Engineer: Which surface of the target does this nanobody cover?

Analyst: It covers a mostly helical face of the large ribosomal subunit protein uL29 from Planctomycetota, where nonpolar and charged side chains lie side by side. Every structure and effect on binding here is computed rather than measured.

Engineer: The target sequence is: MQIMTSARNLREMSAEQLQFQLDEAQKALFDLRCKAASEKLETPSLVRRARREIARIKTVLRLQELAKV

The starting nanobody is: QVQLVESGGGLVQAGGSLRLSCAASGLDLSFYDMAWFRRAPGKEREFVAAITSIRGITYYADSVKGRFTISRDHAKNTVSLQMNSLRPEDTAVYYCAASFLLDYLGIPRPEAYEYWGQGTRVTVSA

The predicted pose of the binder on its target:
């Protein structure tokens, strides 16, 4: 099952929307890292997914900046 | 091993209220974006309500705004849908769904959600 975080979806978002999504992903990563020592449920897999999402958002923001005249 | 189980459905008169609950096992719902969808006979599954994992921001379909409230209980690892002022048009099977870290582009689509419950039937009589 695919998550709605595909590169195409991200590229349709404004810079403001992308920054909001980046903040959400960074908070998710922070919370996951804080819980890693006390919980063994799925956390390592979610850490990887959060890091991947952060990287994708940063890439799209970079491309939008490069497209500016 | 992951399981979402809905409860609280039933038969209710128009204008009445019901509270649906979705309990999770194998997931910590505090990390998941949660949603309720519904399917009426002969129709496609439609979005009802969603709540984001981190900030708890809620979204509602226009047809249910002001009548339905989604909420989360972290201690019980559940998400709930309080349904007030029910109408016959709300008759459907209601499904709980979960996914990690959804984006905010557009109305949530069923294809975005990883985990689904089996559904609970709500019937609203005139």
């Amino acid at each position: 099952m695919q998550i709605m975080t595909s590169a195409r979806n991200l590229r349709e978002m404004s810079a403001e929307q992308l920054q909001f999504q980046l903040d959400e992903a960074q908070k998710a990563l922070f919370d996951l890292r804080c819980k890693a020592a006390s919980e063994k449920l799925e956390t390592p897999s979610l850490v990887r997914r959060a890091r991947r999402e952060i990287a994708r958002i940063k890439t799209v923001l970079r491309l939008q900046e490069l497209a500016k005249v | 091993q992951v399981q979402l189980v809905e409860s609280g459905g039933g038969l209710v008169q128009a204008g009445g209220s019901l509270r649906l609950s979705c309990a999770a096992s194998g997931l910590d719902l505090s990390f998941y974006d949660m949603a309720w969808f519904r399917r009426a006979p002969g129709k496609e599954r439609e979005f009802v309500a969603a709540i984001t994992s981190i900030r708890g921001i809620t979204y509602y379909a226009d047809s249910v705004k002001g009548r339905f409230t989604i909420s989360r209980d972290h201690a019980k690892n559940t998400v709930s849908l309080q349904m007030n002022s029910l109408r016959p048009e709300d008759t459907a099977v209601y499904y709980c769904a979960a996914s990690f870290l959804l984006d905010y582009l557009g109305i949530p689509r069923p294809e975005a959600y990883e985990y689904w419950g089996q559904g609970t039937r709500v019937t609203v009589s005139a």

Numbering runs sequentially along each chain, with no antibody scheme. Each trial mutates the incumbent, the best nanobody so far. What does F31W/Y32N do?

Analyst: Predicted affinity is lower, so the starting design stays. In its CDR1, F31 rests against target D31, L32, K35 and L46, while Y32 touches target L46 and hydrogen-bonds to target E42. The variant has no reliable pose, and either mutation could be responsible.

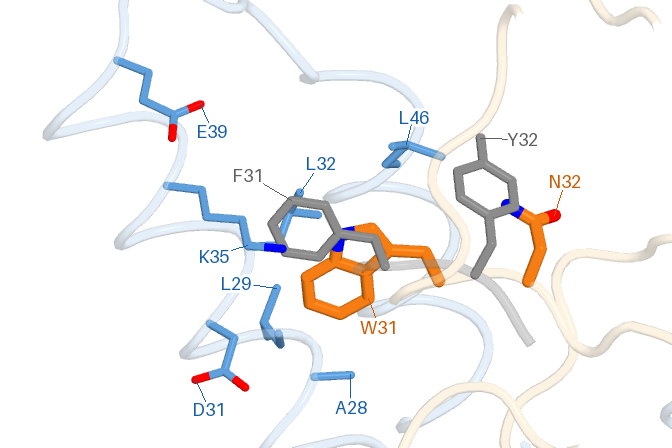
F31W/Y32N near target L32, K35 and L46, with old side chains gray, new ones orange and target residues blue. The close-ups each come from a single predicted structure, whose polar contacts are dashed; the text goes by what most predictions agree on, which may be fewer bonds.

Engineer: What about Y104R/L105I in CDR3?

Analyst: It lowers predicted affinity and is dropped. Y104 only grazes target M13 and Q21, whereas L105 lies against target E12 and M13. Isoleucine may fit there less well, but the variant's placement is too uncertain to tell.

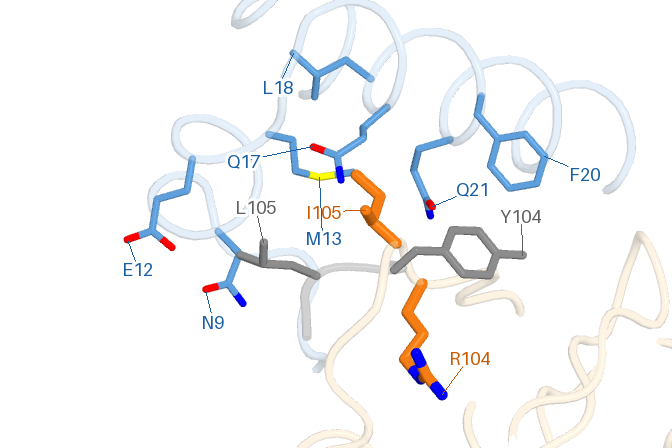
Y104R/L105I overlaid on the earlier pose, near target E12, M13 and Q21.

Engineer: And F31D/G106I?

Analyst: Predicted affinity is higher, making this the incumbent. Binder D31 gives up the ring's broad packing but keeps target L46 and forms a salt bridge with target K35. In CDR3, I106 brushes target M4. In CDR2, I54 gains contact with target E24, and R55 a bridge to target D23. Charge pairing plausibly helps, though neither mutation is tested alone.

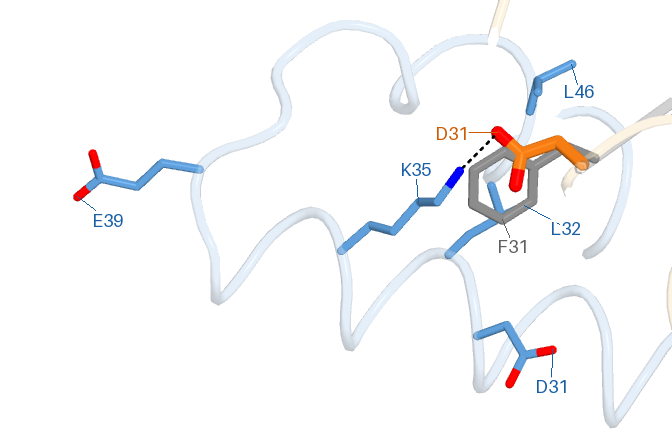
F31D beside target L32, K35 and L46.

Engineer: How does R55G/D103P fare?

Analyst: Predicted affinity is far lower, and the incumbent stands. R55 bridges to target D23 and E24, and D103 in CDR3 meets target M13 and Q21. No dependable pose emerges, but glycine cannot make those bridges, and proline may distort the loop.

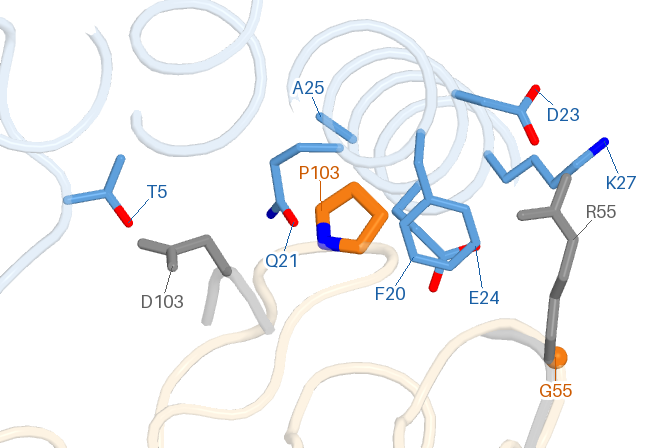
R55G/D103P overlaid on the earlier pose, near target Q21, D23 and E24.

Engineer: What happens with I54N/R55N/L102H?

Analyst: This set is rejected, with much lower predicted affinity. I54 normally covers target E24, K27 and A28, and the L102 backbone hydrogen-bonds to target Q21. The new contacts are unresolved, although losing both nonpolar bulk and positive charge from CDR2 is a likely cost.

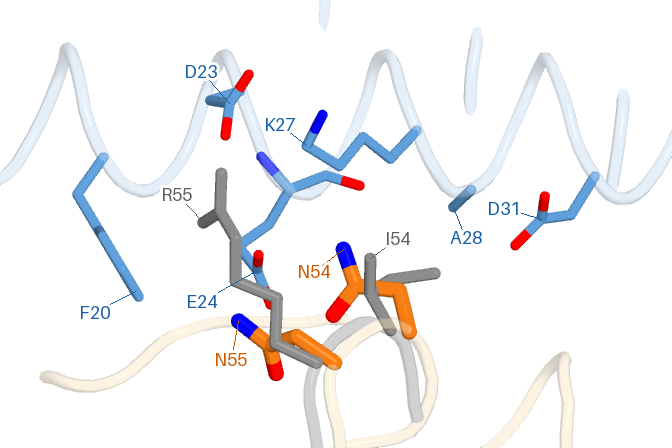
I54N/R55N overlaid on the earlier pose, near target E24, K27 and A28.

Engineer: And L27V/Y32F/R55E?

Analyst: Predicted affinity falls steeply, so none is kept. Binder L27 has no lasting target contact, and Y32 touches target L46. The variant cannot be placed reliably, but a glutamate at 55 would probably repel target D23 and E24, the arginine's partners.

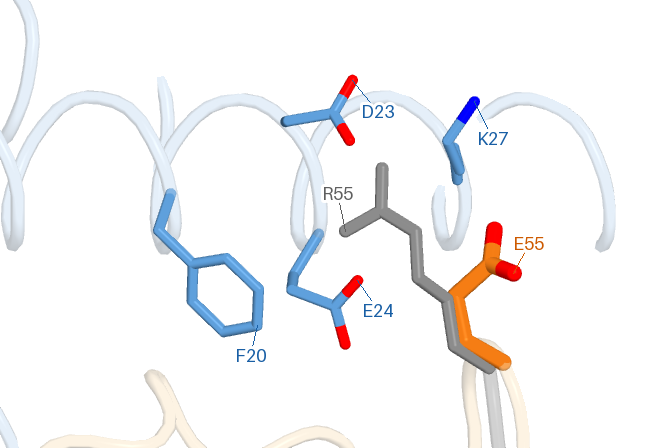
R55E overlaid on the earlier pose, near target D23, E24 and K27.

Engineer: What does T52W/L101S/Y104S give?

Analyst: Far lower predicted affinity, leaving the incumbent in place. T52 in CDR2 skims target E24, L101 in CDR3 nestles against target A25, A50 and E53, and Y104 hydrogen-bonds to target Q17. Serines may leave gaps and tryptophan may crowd, but there is no trustworthy pose to check.

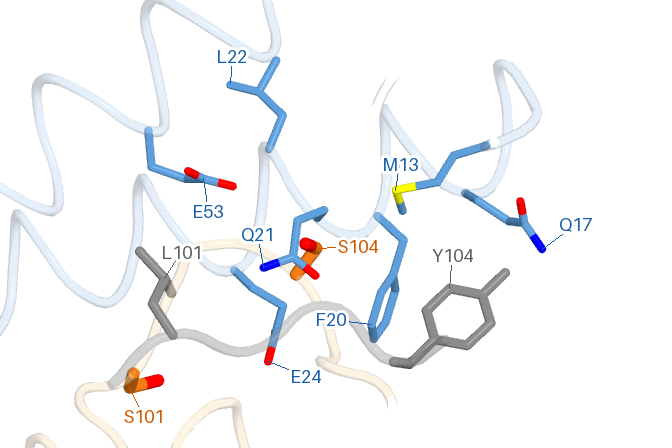
L101S/Y104S overlaid on the earlier pose, near target Q17, Q21 and E53.

Engineer: How about I57R/D103Y/P108R?

Analyst: Predicted affinity rises, and all three carry forward. Y103 keeps the aspartate's contacts with target M13 and Q21 and adds target T5, N9 and L10. In CDR2, R57 lies on target F20 as isoleucine does, while position 108 makes no steady contact either way. The tyrosine's reach may explain the gain, despite L102 losing its backbone hydrogen bond.

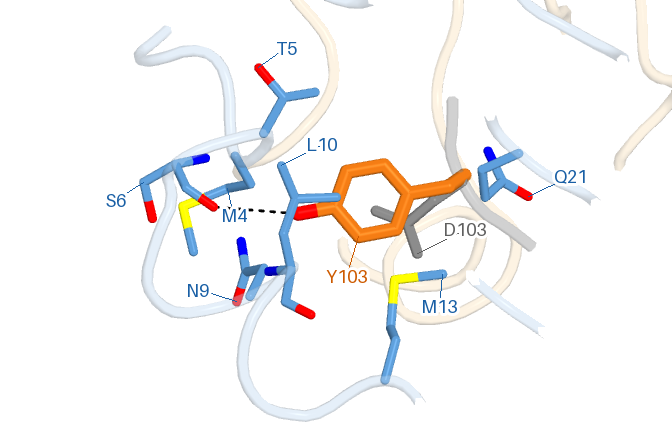
D103Y among target T5, N9, L10, M13 and Q21.

Engineer: And I54V/L102V/L105P?

Analyst: This becomes the incumbent, with higher predicted affinity. V54 still covers target E24, K27 and A28, P105 retains target M13, and V102 restores the backbone bond to target Q21. L101 picks up target A28 and A50, and Y103 trades target T5 for S6. Valine and proline restrict the backbone, so CDR3 may sit better.

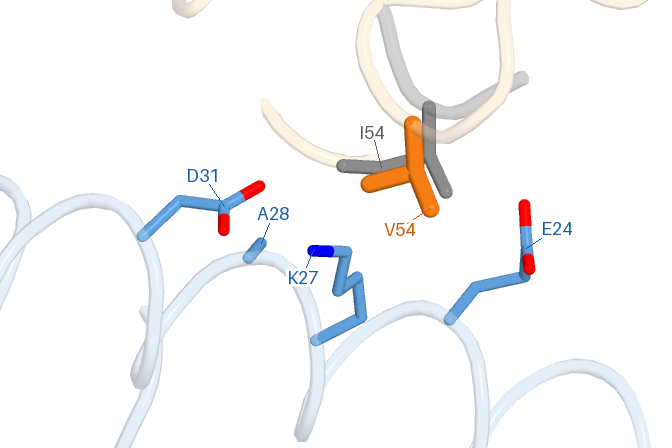
I54V beside target E24, K27 and A28.

Engineer: What comes of L29I/S99A/Y104R?

Analyst: Predicted affinity is higher, and the set is kept, though the contacts do not explain why. Binder positions 29 and 99 have no steady partner before or after. R104, like the tyrosine, lies on target F20 with a backbone hydrogen bond to target Q21, while V102 loses its own. Y104R also appears in a rejected pair, so its context seems to matter.

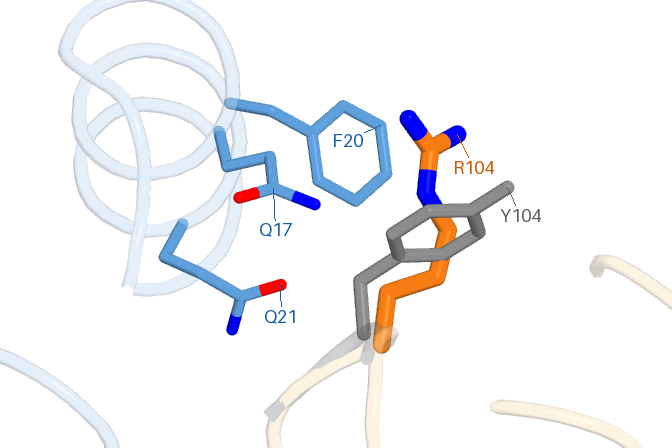
Y104R beside target Q17, F20 and Q21.

Engineer: What about D31G/F100H/L101G?

Analyst: The incumbent holds, as predicted affinity is far lower. F100 in CDR3 sits against target L32, L46, R49 and A50, and L101 against target A25, A28 and A50. The variant's pose is uncertain, but it presumably sacrifices much of this hydrophobic packing, along with the bridge to target K35.

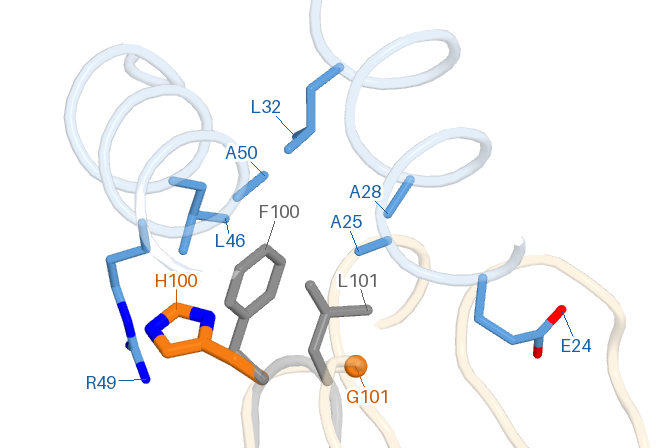
F100H/L101G overlaid on the earlier pose, near target A28, L32, L46 and A50.

Engineer: And R57Y/Y103A?

Analyst: Predicted affinity is lower, so both are discarded. Y57 keeps target F20 but loses the salt bridge that R57 now makes with target E24. Y103 spans target S6, N9, L10 and Q21 and hydrogen-bonds to target E53, whereas alanine merely grazes target M13 and Q21. Either loss could matter.

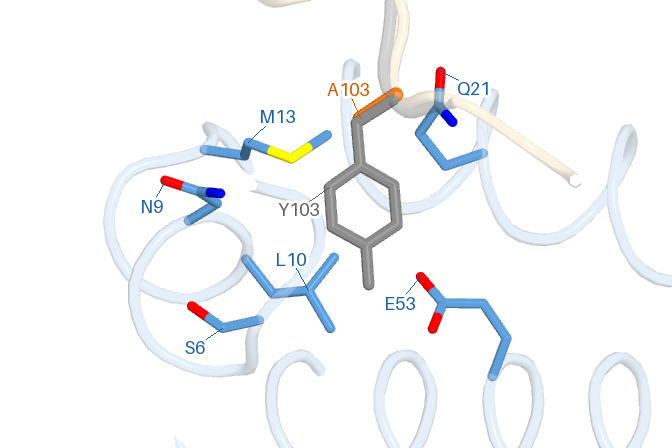
Y103A among target S6, N9, L10 and E53.

Engineer: How does D31F/R55G/I106L do?

Analyst: It has lower predicted affinity and is set aside. F31 regains its original packing without the bridge to target K35, and L106 touches target N9 like isoleucine. G55 makes no steady contact, and R57 loses target F20 and E24. A new bridge from R104 to target E24 may soften the loss.

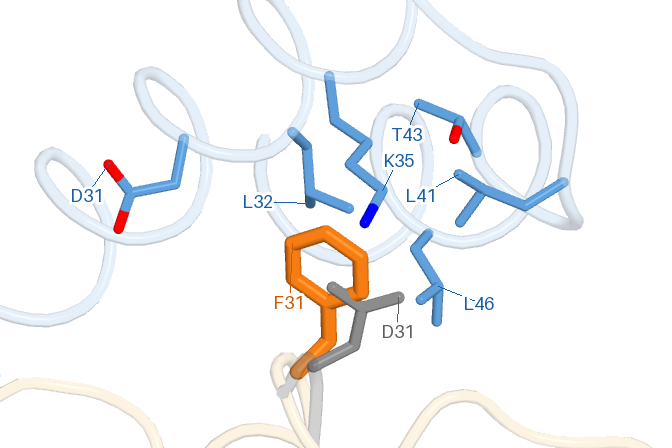
D31F beside target L32, K35 and L46.

Engineer: What of V54I/R55K/F100V?

Analyst: Much lower predicted affinity rules it out, and no clear pose forms. Earlier incumbents tolerate I54, and lysine keeps the charge facing target E24. Suspicion therefore falls on valine being too small to span target L32, L46, R49 and A50, though it is not isolated.

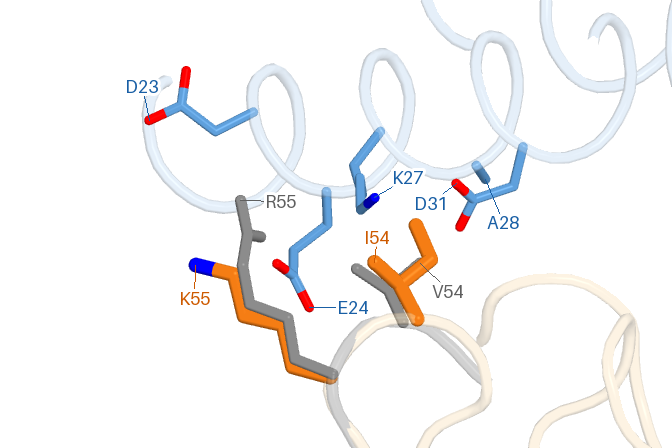
V54I/R55K overlaid on the earlier pose, near target E24, K27 and A28.

Engineer: And V54E/F100E/I106T?

Analyst: Predicted affinity drops sharply, and the incumbent remains. The new contacts cannot be assigned, but E54 would bring an acid near target E24, and E100 would put a charge against target L32 and L46. Both seem unfavorable, and T106 might also loosen contact with target N9.

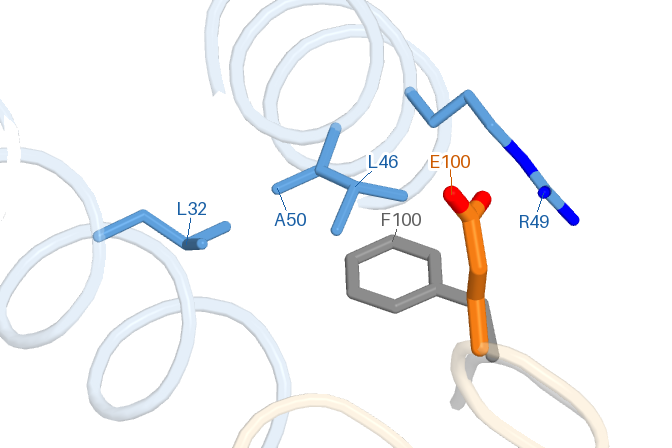
F100E overlaid on the earlier pose, near target L32, L46, R49 and A50.

Engineer: What does R55G/V102A/Y103P do?

Analyst: It leaves predicted affinity far lower and is not adopted. V102 only brushes target Q21, so the likelier costs are R55's bridge to target E24 and Y103's broad packing and bond to target E53. Without a credible pose, that remains an inference.

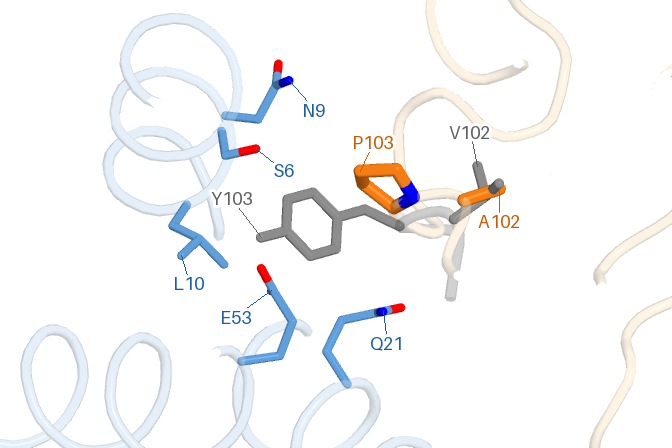
V102A/Y103P overlaid on the earlier pose, near target N9, Q21 and E53.

Engineer: How about V54F/R57A/P105Y?

Analyst: Predicted affinity is much lower, so nothing carries over. F54 keeps target K27 and A28 but exchanges target E24 for target D31 and L32. A57 loses target F20 and E24. Y105 retains target M13, yet Y103 and I106 both lose target N9, suggesting that added bulk unsettles CDR3.

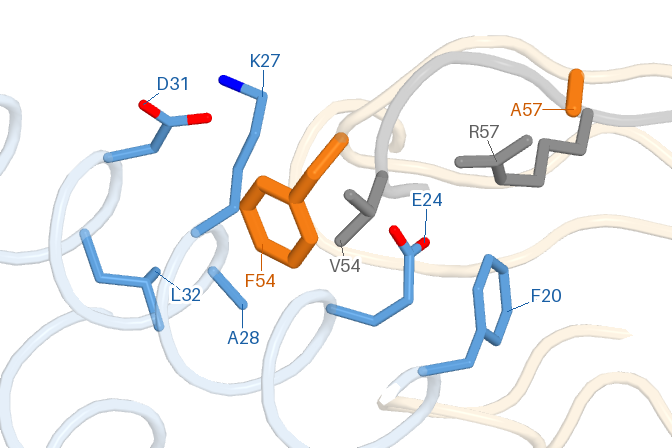
V54F/R57A near target F20, E24, K27 and L32.

Engineer: And Y32V/R55E/I106N?

Analyst: The incumbent survives, since predicted affinity is far lower. The nanobody shifts, V32 loses target L46, and N106 leaves target N9 to graze target M4. E55 pairs with target K27 but sits close to target E24, which also loses its bridge from R57. Repulsion between the acids probably contributes.

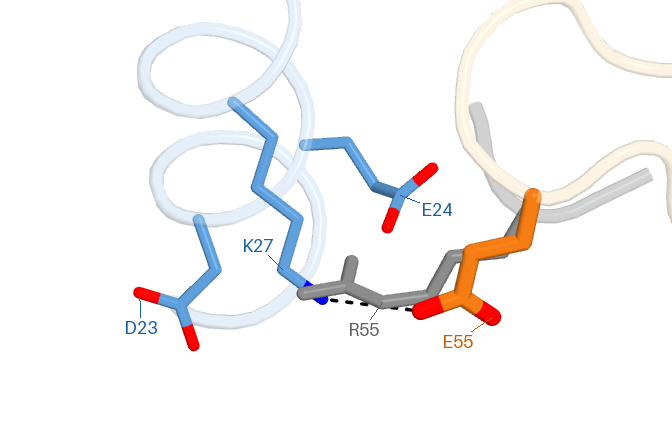
R55E beside target D23, E24 and K27.

Engineer: What happens with D31V/V54M/E114Q?

Analyst: Predicted affinity is far lower, and the set is dropped. V31 touches target L32 and K35 but cannot form a salt bridge, and Q114 in CDR3 loses the glutamate's bridge to target R49. M54 swaps target E24 for target D31, and R57 no longer bridges to target E24. The lost charge pairs plausibly add up.

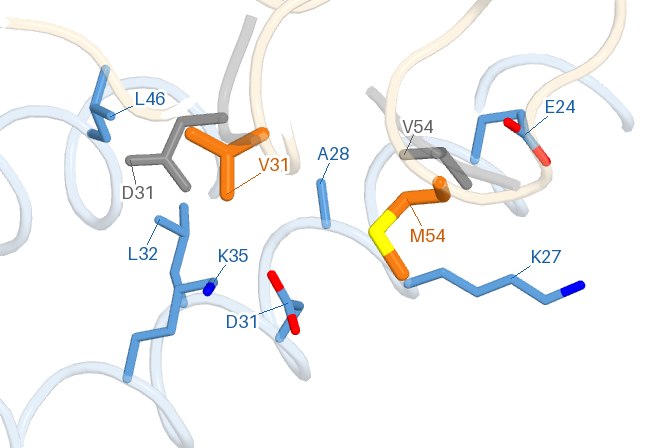
D31V/V54M near target K27, D31, L32 and K35.

Engineer: Which design is best overall?

Analyst: The one combining F31D/G106I, I57R/D103Y/P108R, I54V/L102V/L105P and L29I/S99A/Y104R. Its predicted affinity is far higher than the start's, and its interface is modelled with confidence.

Its sequence is: QVQLVESGGGLVQAGGSLRLSCAASGLDISDYDMAWFRRAPGKEREFVAAITSVRGRTYYADSVKGRFTISRDHAKNTVSLQMNSLRPEDTAVYYCAAAFLVYRPIIRRPEAYEYWGQGTRVTVSA

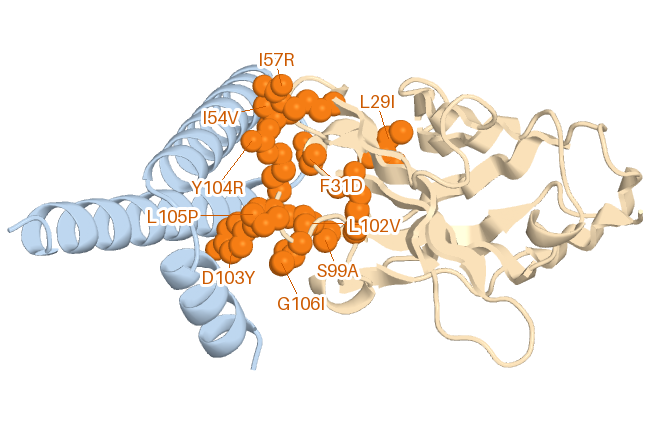
The whole final complex, with the target pale blue, the binder pale orange and side chains that differ from the start as orange spheres.

Engineer: What does this target want from a binder?

Analyst: Because the mutations come in groups, individual roles are inferred. The predictions favor a hydrophobic center: an aromatic F100 against target L32 and L46, an aliphatic L101 over target A25, A28 and A50, and a compact nonpolar residue at 54. They also favor a large side chain such as Y103, reaching target S6, N9 and L10 and hydrogen-bonding to target E53.

Around that center, they favor complementary charges: binder D28 and D31 for target K35, binder E114 for target R49, and arginines at 55 and 57 for target E24. They argue against acids at 54, 55 or 100, bulky residues at 54, shrinking 100, 101 or 103, and giving up the salt bridges.